The target is a DUF5655 domain-containing protein from Paracoccaceae, possibly a single domain of it.

Target sequence: MKIADLRDEIVAAEAKAAFDVLVDGFAALAGFSVQAHEQGFLNSLRIRRGDDFCFAAIPNDEWVLAYIRRPELRRGQLTPESVMAAFPEARLNNKGEIILRIRDAATAARWLEMIRAVA

Starting nanobody, numbered sequentially like the target: EVQLVESGGGLVQAGGSLRLSCAASGFNISGDQTTWYRQAPGKEREWVAAIASDGSPLYADSVKGRFTISRDNSKNTVYLQMNSLKPEDTAVYYCNVFRQLSGPRSVEYWGQGTQVTVSS

Here is the predicted structure of the unmutated complex.
Amino acid sequence: MKIADLRDEIVAAEAKAAFDVLVDGFAALAGFSVQAHEQGFLNSLRIRRGDDFCFAAIPNDEWVLAYIRRPELRRGQLTPESVMAAFPEARLNNKGEIILRIRDAATAARWLEMIRAVA
Amino acid sequence: EVQLVESGGGLVQAGGSLRLSCAASGFNISGDQTTWYRQAPGKEREWVAAIASDGSPLYADSVKGRFTISRDNSKNTVYLQMNSLKPEDTAVYYCNVFRQLSGPRSVEYWGQGTQVTVSS
Repeated sequence: MKIADLRDEIVAAEAKAAFDVLVDGFAALAGFSVQAHEQGFLNSLRIRRGDDFCFAAIPNDEWVLAYIRRPELRRGQLTPESVMAAFPEARLNNKGEIILRIRDAATAARWLEMIRAVA
Repeated sequence: EVQLVESGGGLVQAGGSLRLSCAASGFNISGDQTTWYRQAPGKEREWVAAIASDGSPLYADSVKGRFTISRDNSKNTVYLQMNSLKPEDTAVYYCNVFRQLSGPRSVEYWGQGTQVTVSS
């Protein structure tokens, strides 16, 4: 499956712009790879630091659900408290991952800047 | 029907204490993160404290050491104990639960808010 197919799942123009910012920003980081992944009826953007699956993004009609996954959290550079200080709507899910609904390109850019600072 | 009801707000002198409650009905509050937010007039809403599903507390820097979040699973209730209150703590306090259902599906529940006023 292609990244463009994931993008096409999004309806809102600002959420599509946010998705593009995430794809381009992660692809620009040295040592990172960005891939579309198909899993039955649930598709995702998967971001690896080397072999470690560190970030994800799941398209939705009106937002992109961004993830900081456990391999990234185990690096000790990002914590729930630090992320929630920058993004008050970020949450820990029941698997210990940090999630955020990103609705626009400006928020996506801030998300990437936070991640770039610890990349 | 899912419902979050805040209580315990009021008027208190600076240096005083209040205990806020967030009582949940229609779901088990321990399954997800519960977050207290506050909003003062003319300001953006800010997070204050949160308790994760595993019981781990999180605090904003402005309240750390003064506020304590806890959960009583038998009463399906989250508490915010606020000590050493300052006039700048004056705000409407909101309880929030974010539930991730599957993939991109999620729901948010908000209480109606409870007013906290700290006089000097």

All structures and changes in binding described here come from prediction, not measurement.

The design with binder substitutions L58N and Q100Y may well bind the target less tightly than the starting nanobody, which remains the current lead. In the lead, L58 in CDR2 rests against the target's helical P80 and E81, while Q100 in CDR3 hydrogen-bonds to target Y67 and N93 and lies against I99. Asparagine offers less nonpolar surface and tyrosine is much bulkier, but the variant has no reliable predicted pose to show which matters.

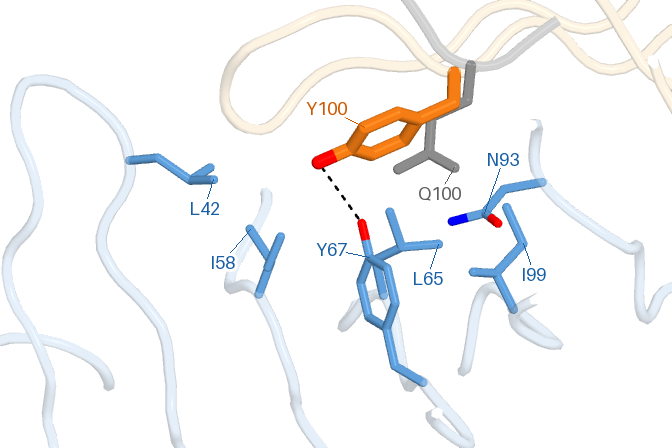
Q100Y near target Y67, N93 and I99, with the old side chain gray, the new one orange and target residues blue. These views use one predicted model apiece and draw its polar contacts as dashes; only those that persist from model to model count as bonds in the text.

If only Q100Y is engineered into the binder, the target is predicted to find it a looser partner. This substitution is therefore unfavorable even with L58 intact, and it is dropped. The placement is again uncertain, but a rigid ring plausibly cannot reproduce the hydrogen bonds of glutamine's flexible amide.

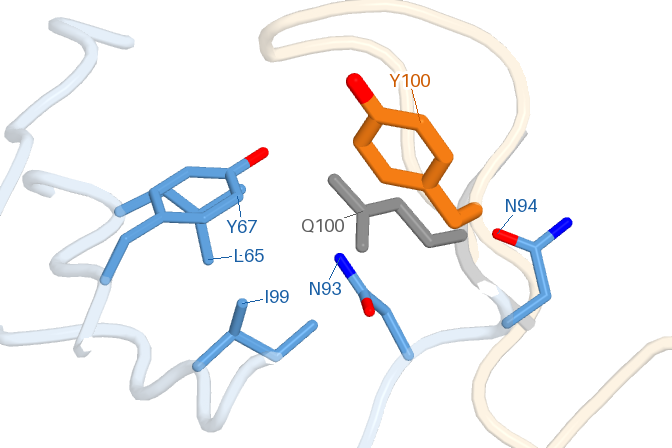
Q100Y with target Y67, N93, N94 and I99.

Predicted affinity for the Q100G design goes down. Glycine leaves no side chain to reach target Y67, N93 or I99, and no dependable pose emerges. Since both enlarging and removing the side chain hurt, glutamine's own contacts seem useful in the current lead, which keeps it.

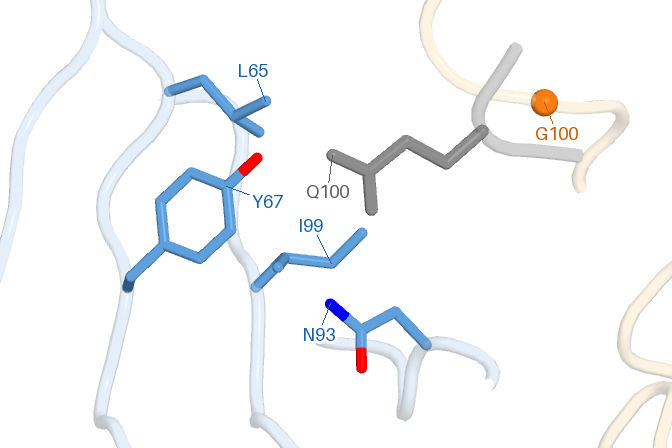
Q100G with target L65, Y67, N93 and I99.

For N96V, the computed verdict is detrimental. The lead's N96, at the base of CDR3, hydrogen-bonds to R91 on a target strand. Valine is similar in size but cannot accept that bond, a possible reason for the loss, though the variant's position on the target is unresolved. N96 stays.

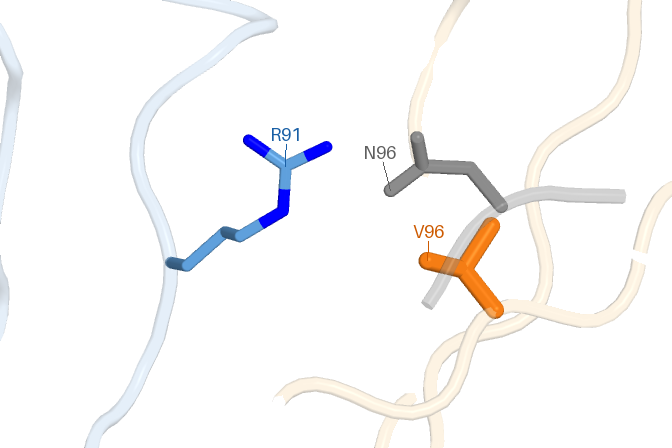
N96V with target R91.

Taken alone, Y59K may well bind the target about as tightly as the current lead. Tyrosine and lysine at this CDR2 position both only graze target E81, so the added positive charge finds no salt bridge. Binder Y37 picks up packing against target R91 without evident benefit, and the substitution is not kept.

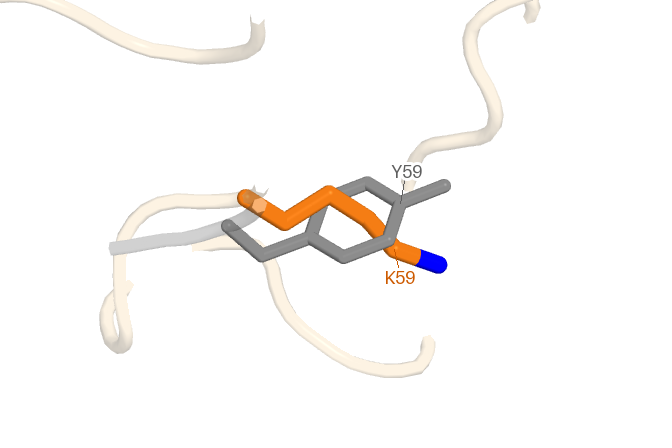
Y59K, with no target residue close enough to be drawn.

With Q100E and R105L engineered in, the target is expected to find the binder a looser partner. Glutamate keeps glutamine's shape but loses the side-chain hydrogen-bond donor available to target Y67 and N93. Binder R105 has no consistent target contact, although replacing it could affect CDR3 itself. With no trustworthy pose, neither substitution can be singled out, and the lead is unchanged.

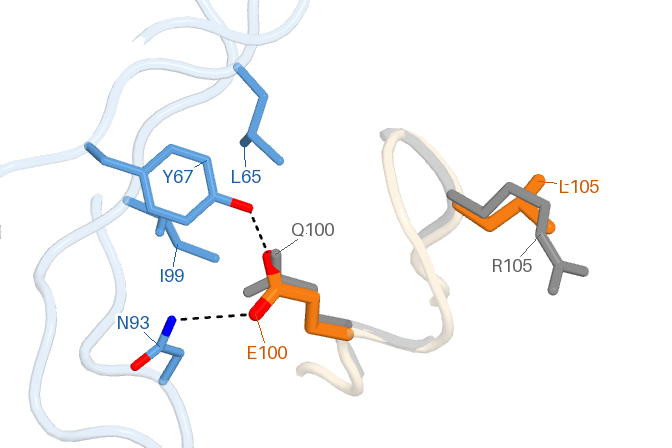
Q100E and R105L, with target L65, Y67, N93 and I99.

Predicted affinity falls for the design carrying F98E and Q100R. In the lead's CDR3, F98 lies against target R91, I99 and R101. Glutamate might seem to suit two arginines, but it gives up the ring's broad packing surface, and Q100R brings a positive charge near them. The model cannot place this variant with confidence, and both substitutions are discarded.

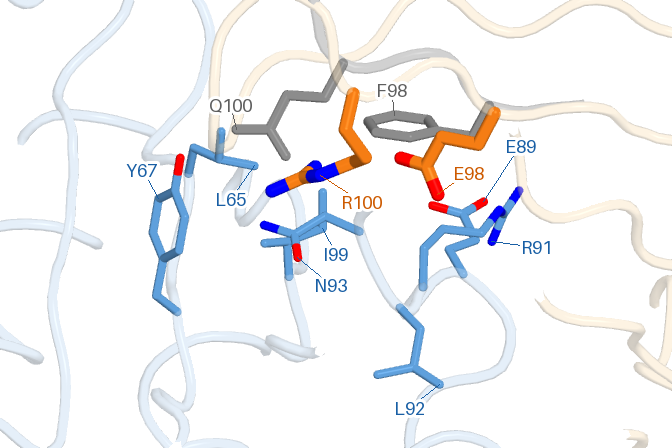
F98E and Q100R laid onto the earlier design's pose, with target Y67, R91, N93 and I99.

The modelled verdict on N96G with G103R is detrimental. The first removes the amide that bonds to target R91. The second puts a long, charged side chain where CDR3 brushes the largely nonpolar target residues L42, I58, L65 and Y67. Either could be costly, no firm pose distinguishes them, and the lead stands.

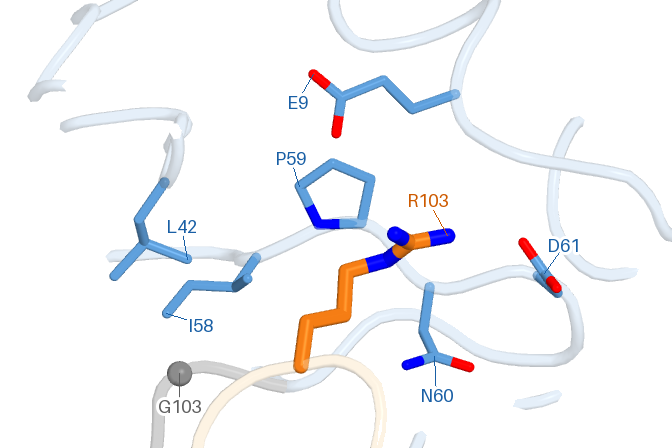
G103R laid onto the earlier design's pose, with target L42, I58, P59 and N60.

On its own, G103T may well bind the target more tightly, and this design becomes the current lead. Threonine still makes only glancing contact with target L42, I58 and Y67. Neighboring binder P104 now packs against L42, while Q100 loses its hydrogen bonds to Y67 and N93. These contacts do not clearly explain the gain; replacing a flexible glycine may help shape the loop.

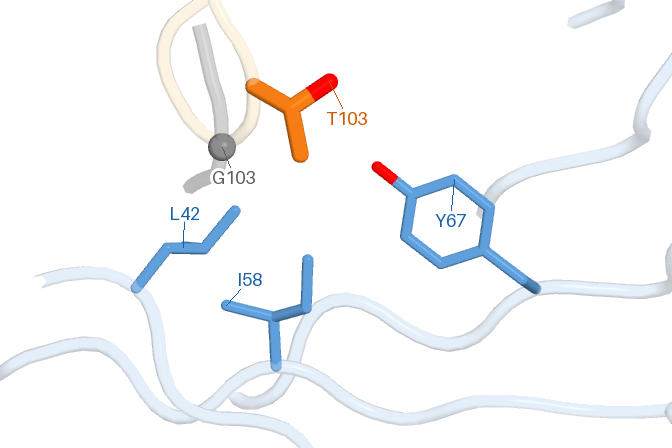
G103T with target L42, I58 and Y67.

If N96K and T103V are introduced, the target is predicted to find the binder a far looser partner. Lysine replaces a hydrogen-bond partner of target R91 with a like charge, whereas valine only swaps threonine's hydroxyl for a methyl near L42 and I58. Repulsion is the more obvious suspect, but the pose is unreliable and the two are not separated. Neither is kept.

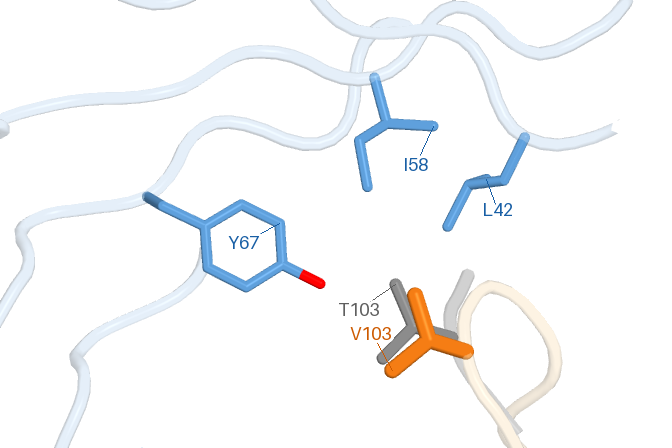
T103V laid onto the earlier design's pose, with target L42, I58 and Y67.

Predicted affinity drops for T103I with S106D. The lead's S106 in CDR3 hydrogen-bonds to target R101 through both backbone and side chain. Aspartate could in principle pair with that arginine, and isoleucine could suit L42 and I58, yet no convincing complex forms in the model. The cause is unclear, and the lead carries on.

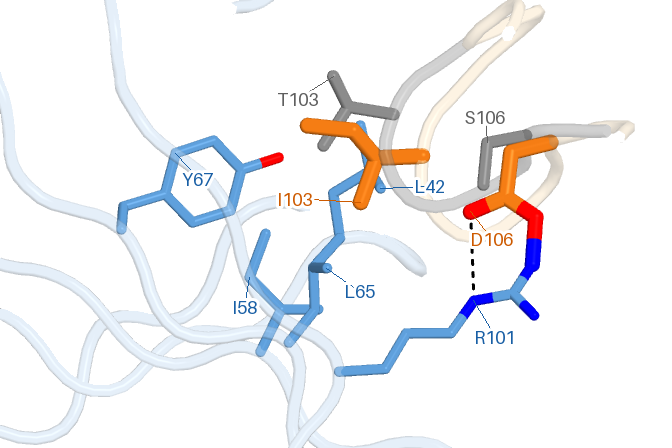
T103I and S106D with target L42, I58, L65, Y67 and R101.

For A52P with L58N, the computed verdict is strongly detrimental. Binder A52 only skims target L92, but proline could distort the CDR2 backbone, while asparagine would weaken the nonpolar contact with target P80 and E81. Both designs containing L58N fare worse, though it is never tested alone. This one has no settled pose and is set aside.

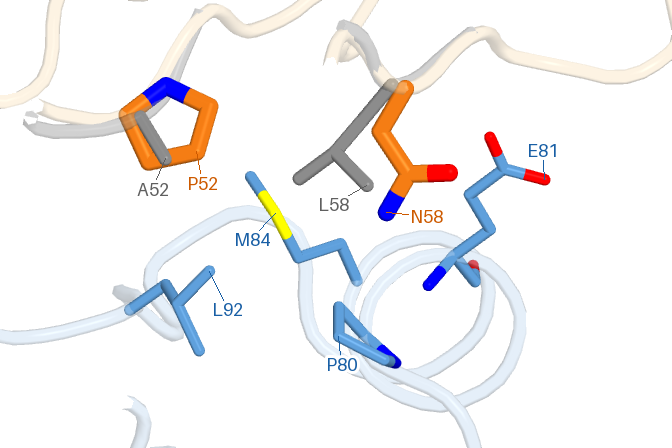
A52P and L58N laid onto the earlier design's pose, with target P80, E81, M84 and L92.

The design combining A50D and Y59E may well bind far less tightly than the current lead. Binder A50 sits at the edge of target M84, and in this lead the Y59 backbone hydrogen-bonds to E81. The substitutions would put one carboxylate beside a nonpolar methionine and another near an acid. Both look unfavorable, although the uncertain pose confirms neither, and both are dropped.

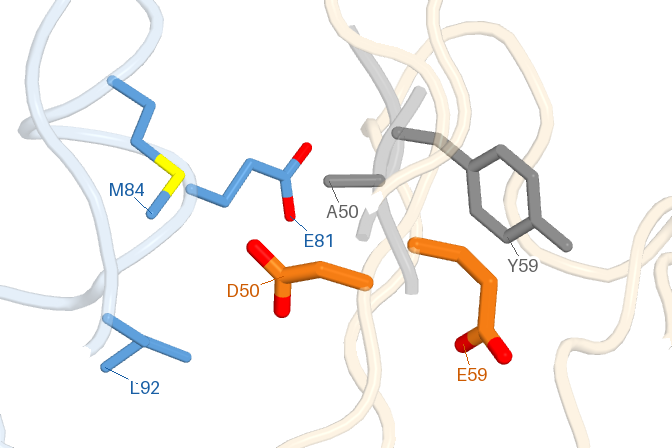
A50D and Y59E with target E81, M84 and L92.

If E108N is engineered into the binder, the target is expected to find it a much looser partner. E108 in CDR3 forms a salt bridge with target R91, which the shorter, neutral asparagine cannot make. The variant cannot be placed reliably, but so large a loss from one substitution suggests that this charge pair anchors the interface. E108 is retained.

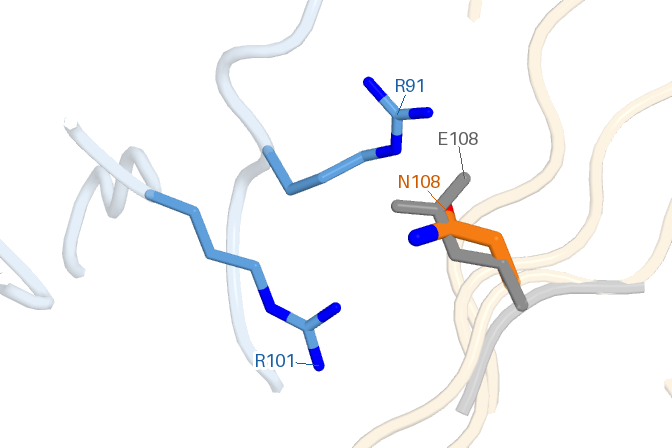
E108N laid onto the earlier design's pose, with target R91 and R101.

Predicted affinity for P104L with S106F rises sharply, making this design the current lead. Leucine keeps proline's contacts with target L42 and I58 and also reaches W63. Phenylalanine trades serine's hydrogen bonds to R101 for packing against W63, L65, I99 and R101. Binder Q100 regains its bonds to Y67 and N93, and T103 settles against I58. Fuller coverage of this nonpolar patch probably explains the gain, which belongs to the pair.

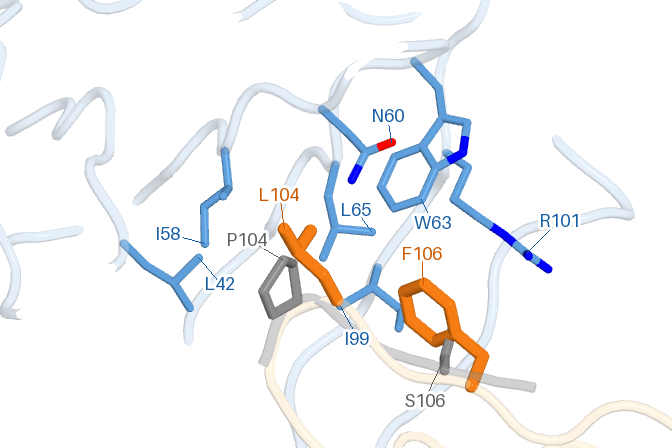
P104L and S106F with target L42, I58, W63, L65, I99 and R101.

The modelled verdict on L104I with E108D is detrimental, so the lead holds. Aspartate preserves the salt bridges that E108 now makes with target R91 and R101. Isoleucine, branching closer to the backbone, keeps only I58 and loses L42 and W63. Binder T103 exchanges its packing on I58 for a backbone hydrogen bond to Y67. The reduced packing is the likelier cause, though the shorter acid may contribute.

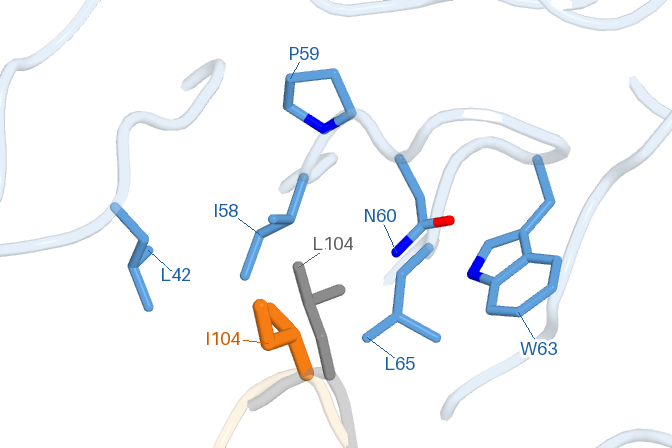
L104I with target L42, I58, W63 and L65.

Together, T35G and Q100E may well bind the target far more tightly, and this design takes over as the current lead. Binder T35 in CDR1 only grazes target M84, and glycine makes no lasting contact. E100 gives up glutamine's hydrogen bonds to Y67 and N93, stays against N93, and engages the target's loop residue N94 through packing and backbone-mediated hydrogen bonds.

Elsewhere, binder Q33 gains packing against target L92, while the Y37 bond to P88, the N96 bond to R91 and the T103 contact with I58 disappear. The binder may be seating itself slightly differently. Q100E fares worse alongside R105L in an earlier design, so glutamate cannot be credited alone, and its value may depend on its surroundings.

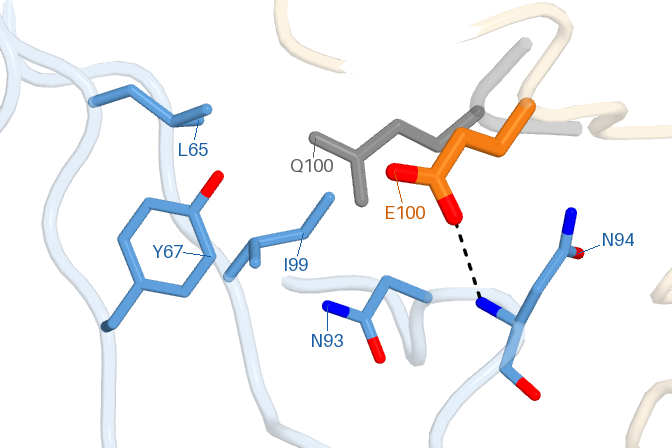
Q100E with target Y67, N93, N94 and I99.

If T103G and F106S restore the starting residues, the target is predicted to find the binder an essentially unchanged partner, and the lead stays. Glycine loses threonine's contact with target L42, and serine replaces packing on L65, I99 and R101 with a hydrogen bond to R101. Binder F98 loses I99, L104 loses W63, and E100 swaps a backbone bond to N94 for a side-chain one. The polar contacts may offset the lost packing; in this background, T103 and F106 appear dispensable as a pair.

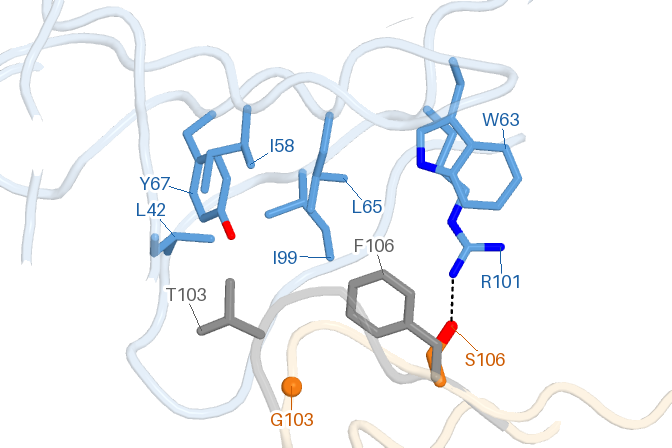
T103G and F106S with target L42, I58, L65, I99 and R101.

Predicted affinity for F98L with F106V goes down steeply, and neither is adopted. The lead's F98 covers target R91 and I99, and F106 covers L65, I99 and R101. Smaller aliphatic side chains would cover less, and no credible pose is found. The earlier tolerance of serine at 106 points toward F98L, but valine lacks serine's hydrogen bond and could share the blame.

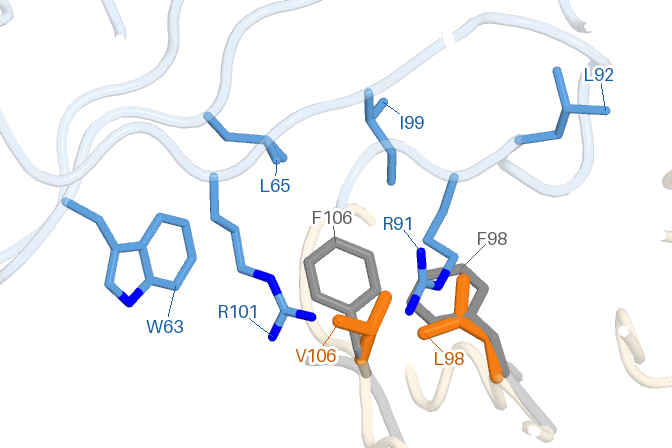
F98L and F106V laid onto the earlier design's pose, with target L65, R91, I99 and R101.

The best design overall carries T35G, Q100E, G103T, P104L and S106F. It is predicted to bind far better than the starting nanobody, with a confidently modelled interface.

Final sequence: EVQLVESGGGLVQAGGSLRLSCAASGFNISGDQTGWYRQAPGKEREWVAAIASDGSPLYADSVKGRFTISRDNSKNTVYLQMNSLKPEDTAVYYCNVFRELSTLRFVEYWGQGTQVTVSS

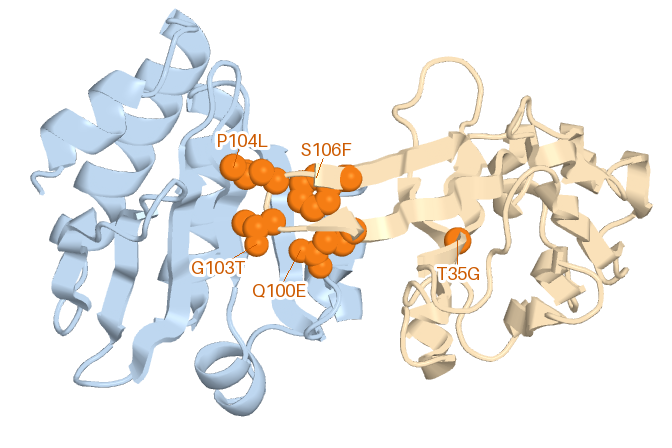
The whole final complex, with the target pale blue, the binder pale orange and the side chains that differ from the start as orange spheres.

The predictions favor a binder that meets the target's R91 and R101 with both charge and packing: an acid at binder position 108, preferably glutamate, and an aromatic ring at 98. Binder Y37 and Q33 also surround R91. For the nonpolar patch of target L42, I58, W63, L65 and I99, they favor leucine at 104 with phenylalanine at 106 and threonine at 103, although serine and glycine together serve about as well at the latter two in the final background. Position 100 suits a medium-length polar side chain, either glutamine facing target Y67 and N93 or, in the design with G35, glutamate facing N93 and N94.

On the target's helix, the modelled interface retains binder W47 against E81, M84, A85 and P88, L58 against P80 and E81, and a salt bridge from K64 to E81. W47 and K64 are never varied, so their importance is inferred from contacts alone.

The predictions argue against neutralizing E108, replacing N96 with valine, or putting tyrosine or glycine at 100. With less certainty, because the substitutions come in pairs, they also disfavor positive charge near target R91, acids near E81 and M84, proline at binder 52, asparagine at 58, isoleucine at 104 and loss of the ring at 98.